# Redesigning an antibody against an Arc-like DNA-binding protein

The starting design is an antibody Fv with no clearly defined position on its target, a bacterial Arc-like DNA binding domain-containing protein. Nothing here is measured: every structure and every effect on binding is a model's prediction.

Target: MAERKAISLRLDPAVHDAIARWAADDLRSVNAQIEVILRDGLRRAGRLSNNTGELPKRGRPRKDAAKSNDA

Starting design: VH: QVQLLQSGAELVRPGSSVKISCKASGYILIKSYVHWVKQRPGQGLEWIGQIYTANGLIHYNGNFRDKATLTADKSSSTAYMHLSSLTSEDSAVYFCARFQSGEKIKDYWGQGTLVTVSA VL: DIQMTQSPASLSVSVGETVTITCRASENLDNDLIWYQQKQGKSPQLLVYAANKLADGVPSRFSGSGSGTQYSLKINSLQSEDFGSYYCQHRAFYPYTFGAGTKLEIK

HC and LC mark the antibody's heavy and light chains, each numbered sequentially. Every candidate is built from the best design so far and compared with it.

## HC Phe99→Met and LC Asp32→Glu

Does this candidate gain or lose predicted affinity?

Result: Neither; it is about unchanged. A flexible chain replaces a ring in CDR-H3 and an acid lengthens in CDR-L1, but the antibody still has no reliable placement.

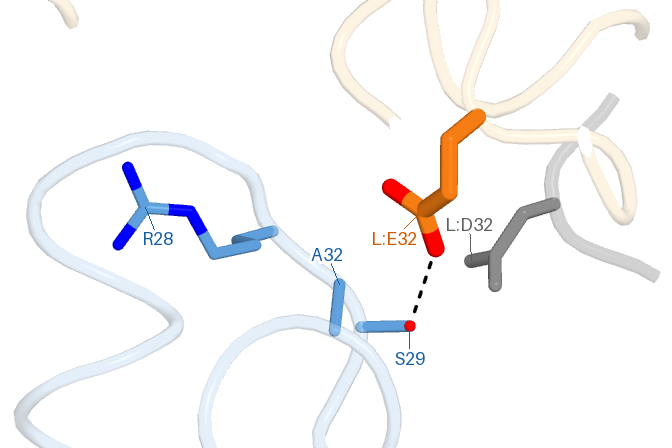
LC Asp32→Glu near target Arg28, Ser29 and Ala32, with the old side chain gray, the new one orange and target residues blue. Only one of the repeated predictions is pictured each time, with dashes for its possible hydrogen bonds; a bond that most other predictions lack is treated as absent in the text.

## HC Ile58→Lys and LC Glu27→Asp

Do these swaps weaken modelled binding?

Result: No, it looks unaffected. CDR-H2 acquires a positive charge and a CDR-L1 acid shortens, with no dependable contacts before or after.

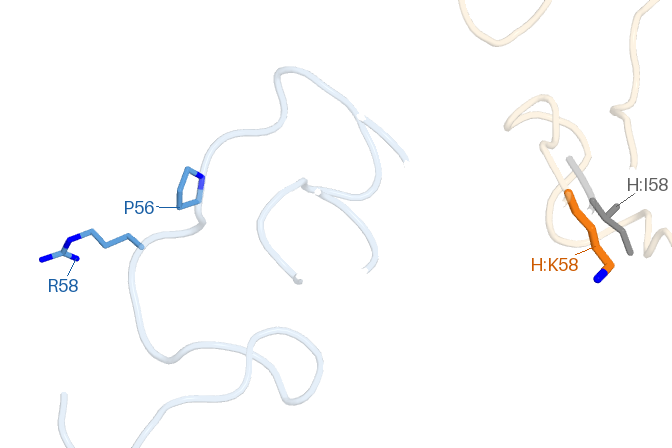
HC Ile58→Lys near target Pro56 and Arg58.

## LC Phe93→Gln and LC Tyr94→Asp

Good or bad for predicted binding: making these CDR-L3 positions more polar?

Result: Neither. With the antibody's position unresolved, losing both rings may simply have little to disrupt.

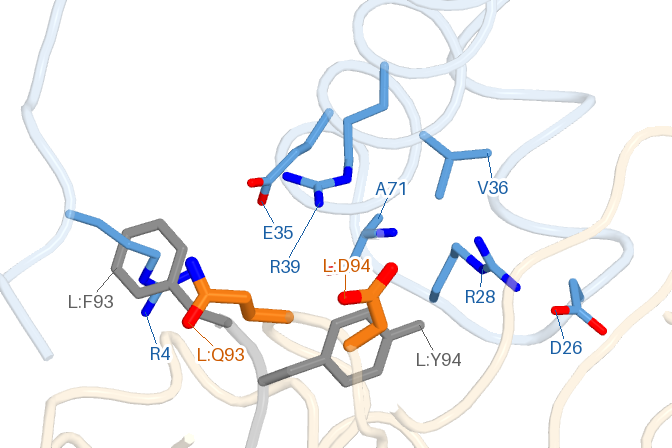
LC Phe93→Gln and Tyr94→Asp amid target residues including Glu35, Val36 and Arg39.

## LC Arg91→Tyr and LC Tyr94→Arg

Does computed affinity rise or fall when a charge and a ring trade places in CDR-L3?

Result: It falls. Neither version docks convincingly, so contacts cannot explain why.

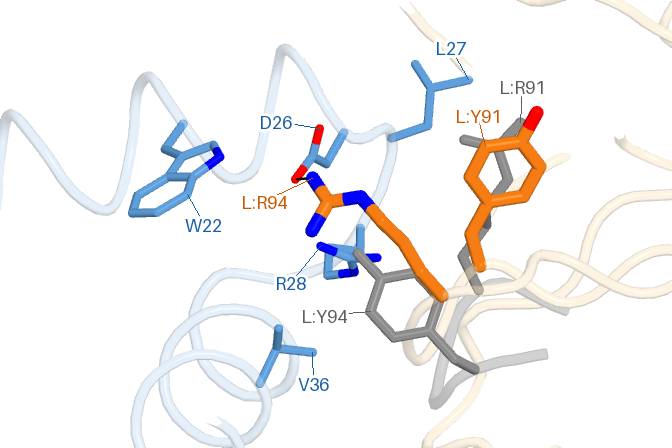
LC Arg91→Tyr and Tyr94→Arg near target Trp22, Asp26, Arg28 and Val36.

## HC Tyr52→Trp and LC Asp32→Tyr

Does extra aromatic bulk in CDR-H2 and CDR-L1 weaken predicted binding?

Result: No, it stays about level. Large rings offer more surface to bury, yet these bring no settled interface.

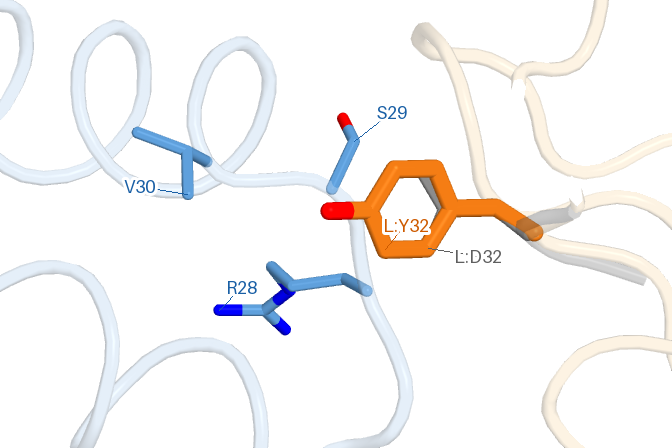
LC Asp32→Tyr near target Arg28, Ser29 and Val30, with the old binder laid onto the new pose.

## LC Asn28→Glu and LC Asp30→Tyr

Are these CDR-L1 swaps good or bad for modelled binding?

Result: Neither. Moving the negative charge and adding a ring leaves the placement uncertain. The start remains the best design so far.

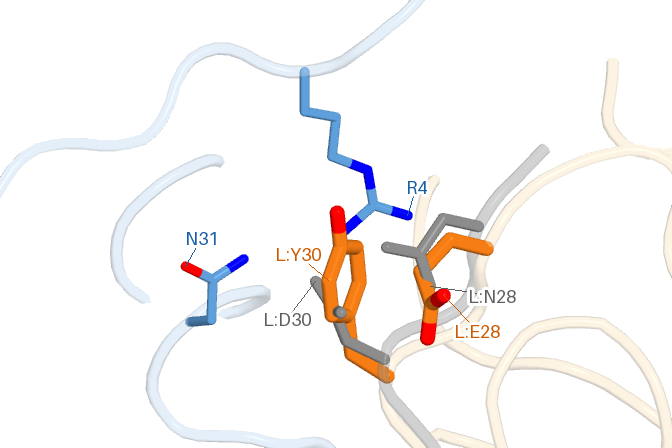
LC Asn28→Glu and Asp30→Tyr near target Arg4 and Asn31.

## LC Asp32→Asn and LC Ala92→Trp

Does this pair gain or lose predicted affinity?

Result: It gains, and both swaps carry forward. The antibody now takes a definite position. In CDR-L1, LC Asn32 hydrogen-bonds to the side chain and backbone of target Ser29 and rests against target Arg28. In CDR-L3, LC Trp92 spreads over target Arg4, Asn31, Ala32 and Glu35.

An amide can donate hydrogen bonds where a carboxylate cannot, and tryptophan covers surface beyond alanine's reach. Both plausibly help, but their shares cannot be separated.

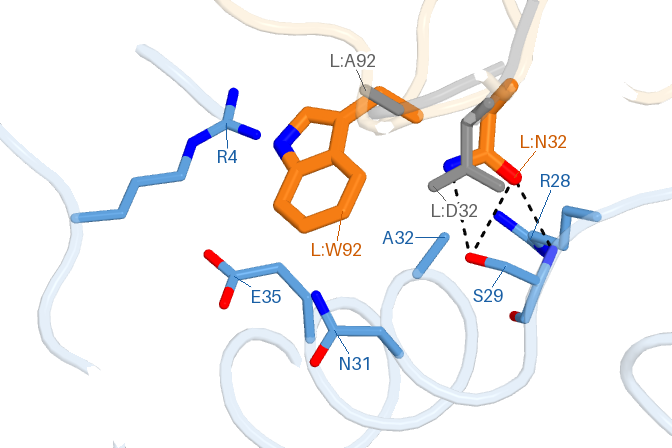
LC Asp32→Asn and Ala92→Trp with target Arg4, Arg28, Ser29, Asn31, Ala32 and Glu35.

## HC Tyr33→Glu and HC Gly56→Gln

Do these swaps weaken computed binding?

Result: Yes, greatly, and the defined pose disappears. HC Tyr33 in CDR-H1 hydrogen-bonds to target Trp22 and leans on target Asp26, whose charge may repel a glutamate. HC Gly56 in CDR-H2 has no lasting contact, though replacing glycine could strain the loop.

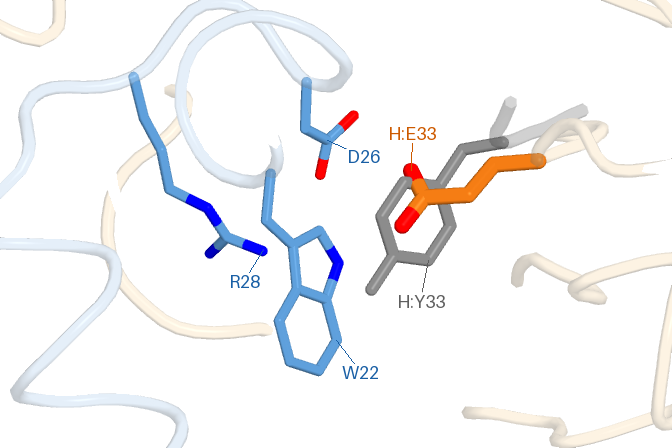
HC Tyr33→Glu near target Trp22, Asp26 and Arg28, with the variant laid onto the earlier pose.

## HC Ile58→Thr and LC Arg91→Val

Good or bad for predicted binding: smaller side chains at these CDR-H2 and CDR-L3 positions?

Result: Neither, so the candidate is set aside. HC Thr58 loses isoleucine's glancing contact with target Pro56 and Lys57. LC Val91 gives up arginine's salt bridge and hydrogen bond to target Asp26, instead lying against target Arg28 and bonding to it through its own backbone.

As the pose shifts, HC His59 meets target Asp40, and LC Leu46 and Tyr49 meet target Leu27. LC Asn32 leaves target Arg28, and LC Tyr96 loses its bond to target Asp26. Gains and losses seem to cancel.

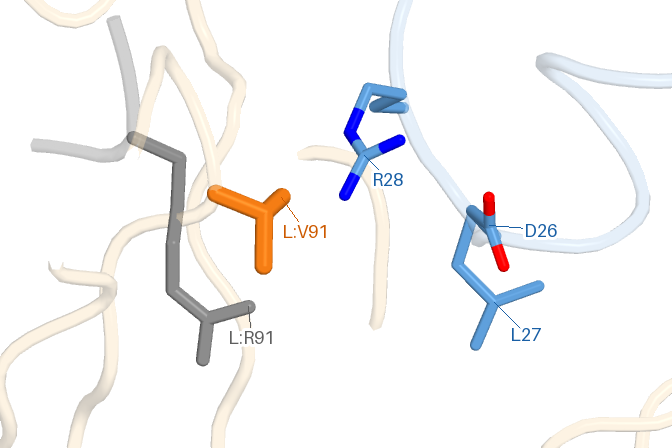
LC Arg91→Val beside target Asp26, Leu27 and Arg28.

## LC Phe93→Leu and LC Tyr94→Asn

Is modelled affinity gained or lost without these CDR-L3 rings?

Result: It is lost, and the placement becomes unreliable. LC Phe93 covers target Val36 and Arg39, while LC Tyr94 hydrogen-bonds to target Asp40. Leucine lacks the flat face, and asparagine may be too short to reach.

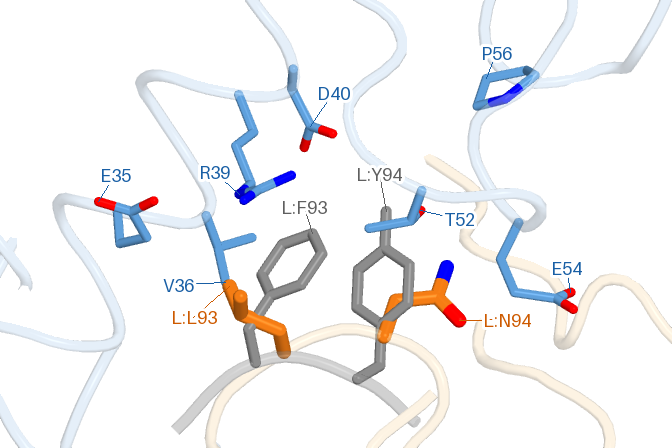
LC Phe93→Leu and Tyr94→Asn amid target residues including Val36, Arg39 and Asp40.

## HC Leu57→Asn and LC Asp30→Asn

Do these asparagines weaken predicted binding?

Result: Yes, and no clear pose remains. HC Leu57 in CDR-H2 sits against target Pro56, a nonpolar contact that probably suits an amide less well. LC Asp30 in CDR-L1 hydrogen-bonds to target Asn31, which may prefer a charged acceptor.

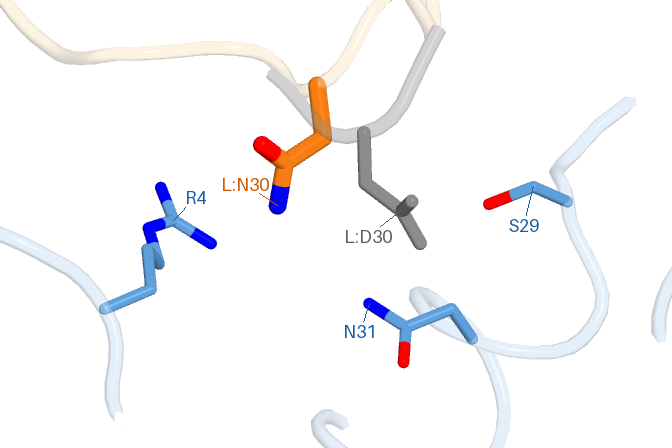
LC Asp30→Asn near target Arg4, Ser29 and Asn31.

## HC Val34→Ile and HC Asp107→Ala

Does adding a methyl in CDR-H1 and removing an acid in CDR-H3 raise or lower computed affinity?

Result: It raises it, and both swaps are kept. Neither position steadily touches the target before or after, so the effect is presumably indirect, perhaps through loop shape or net charge.

In the shifted pose, HC Tyr52 meets target Trp22, HC Ser101 hydrogen-bonds to the backbone of target Ala24, and LC Arg91 lies along target Arg28. LC Asn32 parts from that target arginine, and LC Tyr96 releases target Asp26.

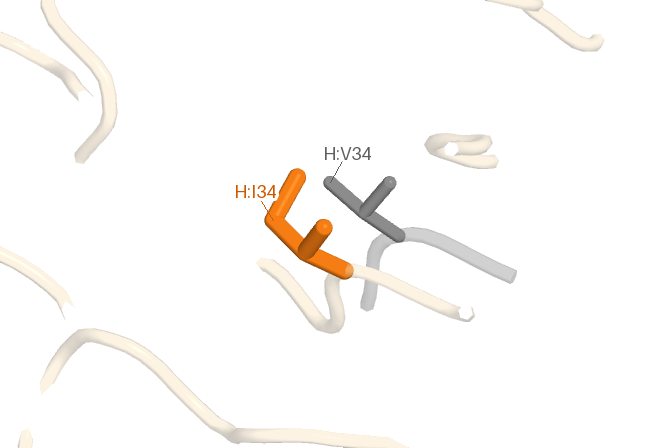
HC Val34→Ile, with no target residue close enough to draw.

## HC Ser101→Arg and LC Asn32→Phe

Do these larger side chains weaken modelled binding?

Result: Yes, sharply, and the antibody loses its footing. Phenylalanine's side chain cannot reproduce the hydrogen bonds from LC Asn32 to target Ser29. In CDR-H3, arginine may crowd the spot where HC Ser101 tucks against target Ala24.

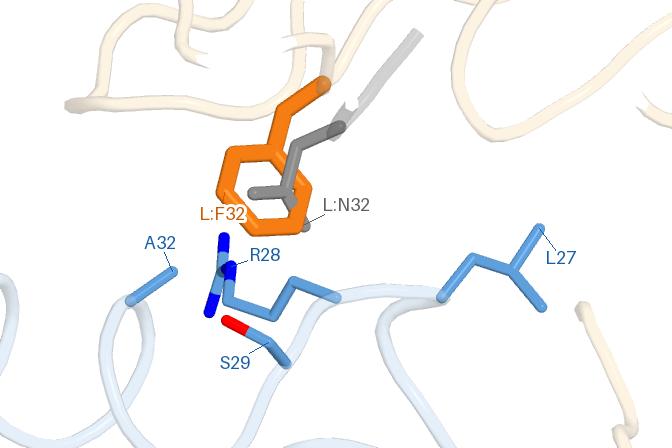
LC Asn32→Phe near target Leu27, Arg28, Ser29 and Ala32.

## LC Glu27→Val and LC Trp92→Asp

Is this pair good or bad for predicted binding?

Result: Very bad, with no trustworthy pose left. Valine cannot keep the salt bridge from LC Glu27 in CDR-L1 to target Arg4. Aspartate removes the broad cover of LC Trp92 and may also repel target Glu35.

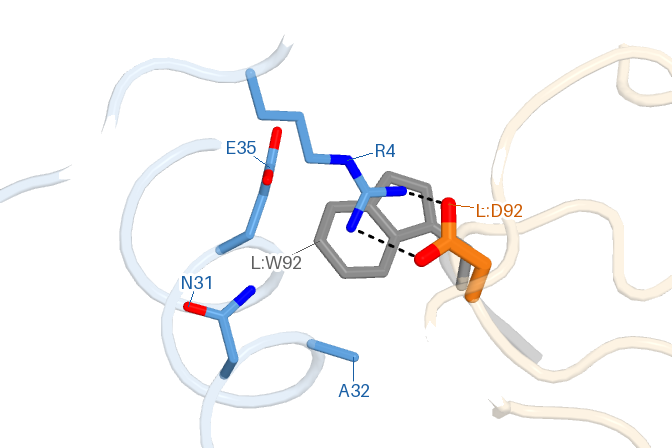
LC Trp92→Asp near target Arg4, Asn31, Ala32 and Glu35.

## HC Gly56→Asn and LC Tyr94→Leu

Does this candidate gain or lose expected affinity?

Result: It loses a great deal, and its position turns uncertain. LC Tyr94 now hydrogen-bonds to target Asp40 and Arg43 and touches target Glu54; leucine has no hydroxyl for those bonds. HC Gly56 only grazes target Ala65, but its flexibility may matter too.

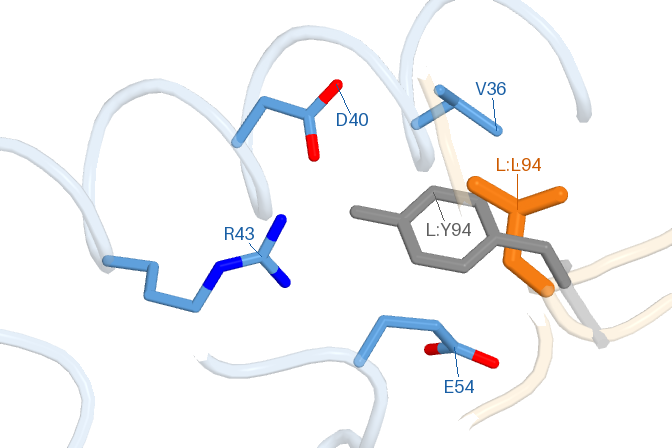
LC Tyr94→Leu near target Val36, Asp40, Arg43 and Glu54, with the variant laid onto the earlier pose.

## HC Tyr33→Ala and LC Arg91→Val

Does trimming these side chains weaken predicted binding?

Result: No, it strengthens it greatly, and both swaps stay. Where tyrosine leans on target Trp22 and Asp26, HC Ala33 offers that aspartate a backbone hydrogen bond. LC Val91 again trades arginine's bonds to target Asp26 for a backbone bond to target Arg28, still resting against it.

The pose shifts, and HC Tyr52 now hydrogen-bonds to target Trp22 and Asp26. HC His35 loses its bond to target Asp26, and HC Ser101 sits less snugly against target Ala24.

Smaller side chains may let the target loop approach the antibody's backbone. LC Arg91→Val makes little difference in its earlier pairing, but the background differs too, so neither swap earns sole credit.

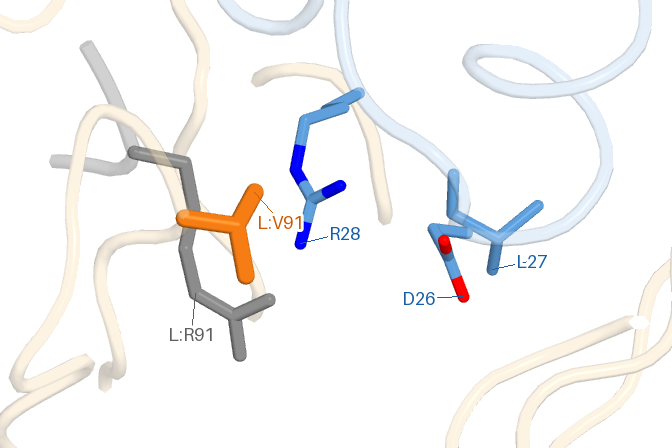
LC Arg91→Val with target Asp26, Leu27 and Arg28.

## LC Asn32→Leu and LC Phe93→Asp

Good or bad for computed binding: a nonpolar residue in CDR-L1 and an acid in CDR-L3?

Result: Very bad, and the docking becomes unclear. Leucine roughly matches asparagine's size but cannot hydrogen-bond to target Ser29 through its side chain. Aspartate probably suits target Val36 poorly, even with target Arg39 nearby.

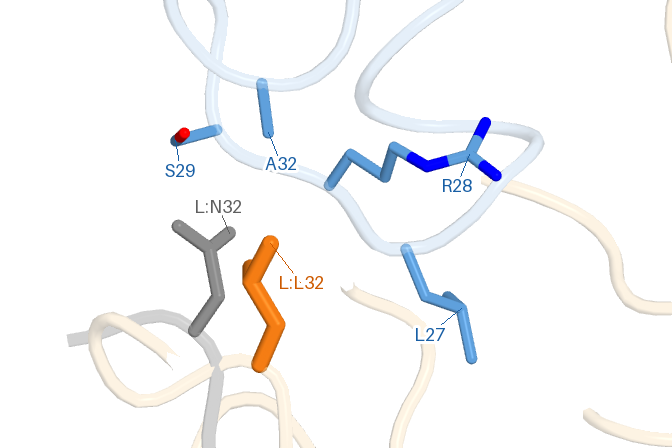
LC Asn32→Leu near target Leu27, Arg28, Ser29 and Ala32.

## The final design

The overall best combines HC Tyr33→Ala, Val34→Ile and Asp107→Ala with LC Asp32→Asn, Arg91→Val and Ala92→Trp. It is predicted to bind far better than the start, through a confidently modelled interface.

Final sequences: VH: QVQLLQSGAELVRPGSSVKISCKASGYILIKSAIHWVKQRPGQGLEWIGQIYTANGLIHYNGNFRDKATLTADKSSSTAYMHLSSLTSEDSAVYFCARFQSGEKIKAYWGQGTLVTVSA VL: DIQMTQSPASLSVSVGETVTITCRASENLDNNLIWYQQKQGKSPQLLVYAANKLADGVPSRFSGSGSGTQYSLKINSLQSEDFGSYYCQHVWFYPYTFGAGTKLEIK

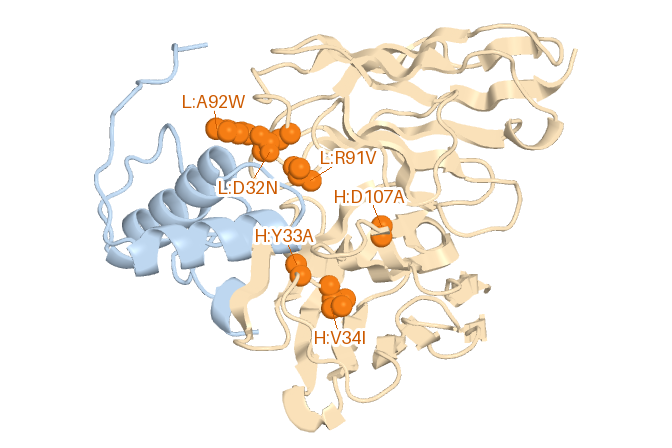
The final complex, with the target pale blue, the binder pale orange and changed side chains as orange spheres.

## What this target wants

The predictions favor a close, hydrogen-bonded fit around target Asp26 through Ser29. Compact HC Ala33 and LC Val91 contribute backbone bonds, LC Asn32 an amide, and HC Tyr52 and LC Tyr96 rings that also hydrogen-bond. Nearby, small polar HC Ser101 holds target Ala24 and Asp25, while HC Phe99, HC Ile105 and LC Tyr49 give target Leu27 nonpolar company.

Along the helix from target Asn31 to Arg43, they favor aromatics: LC Trp92, Phe93 and Tyr94, the last bonding to target Asp40 and Arg43. An acid at LC position 27 complements target Arg4.

The predictions disfavor acids at HC position 33 or LC positions 92 and 93, nonpolar replacements for LC Asn32, and removing the CDR-L3 rings from an established interface. Because the swaps come in pairs, each single-position preference remains an inference.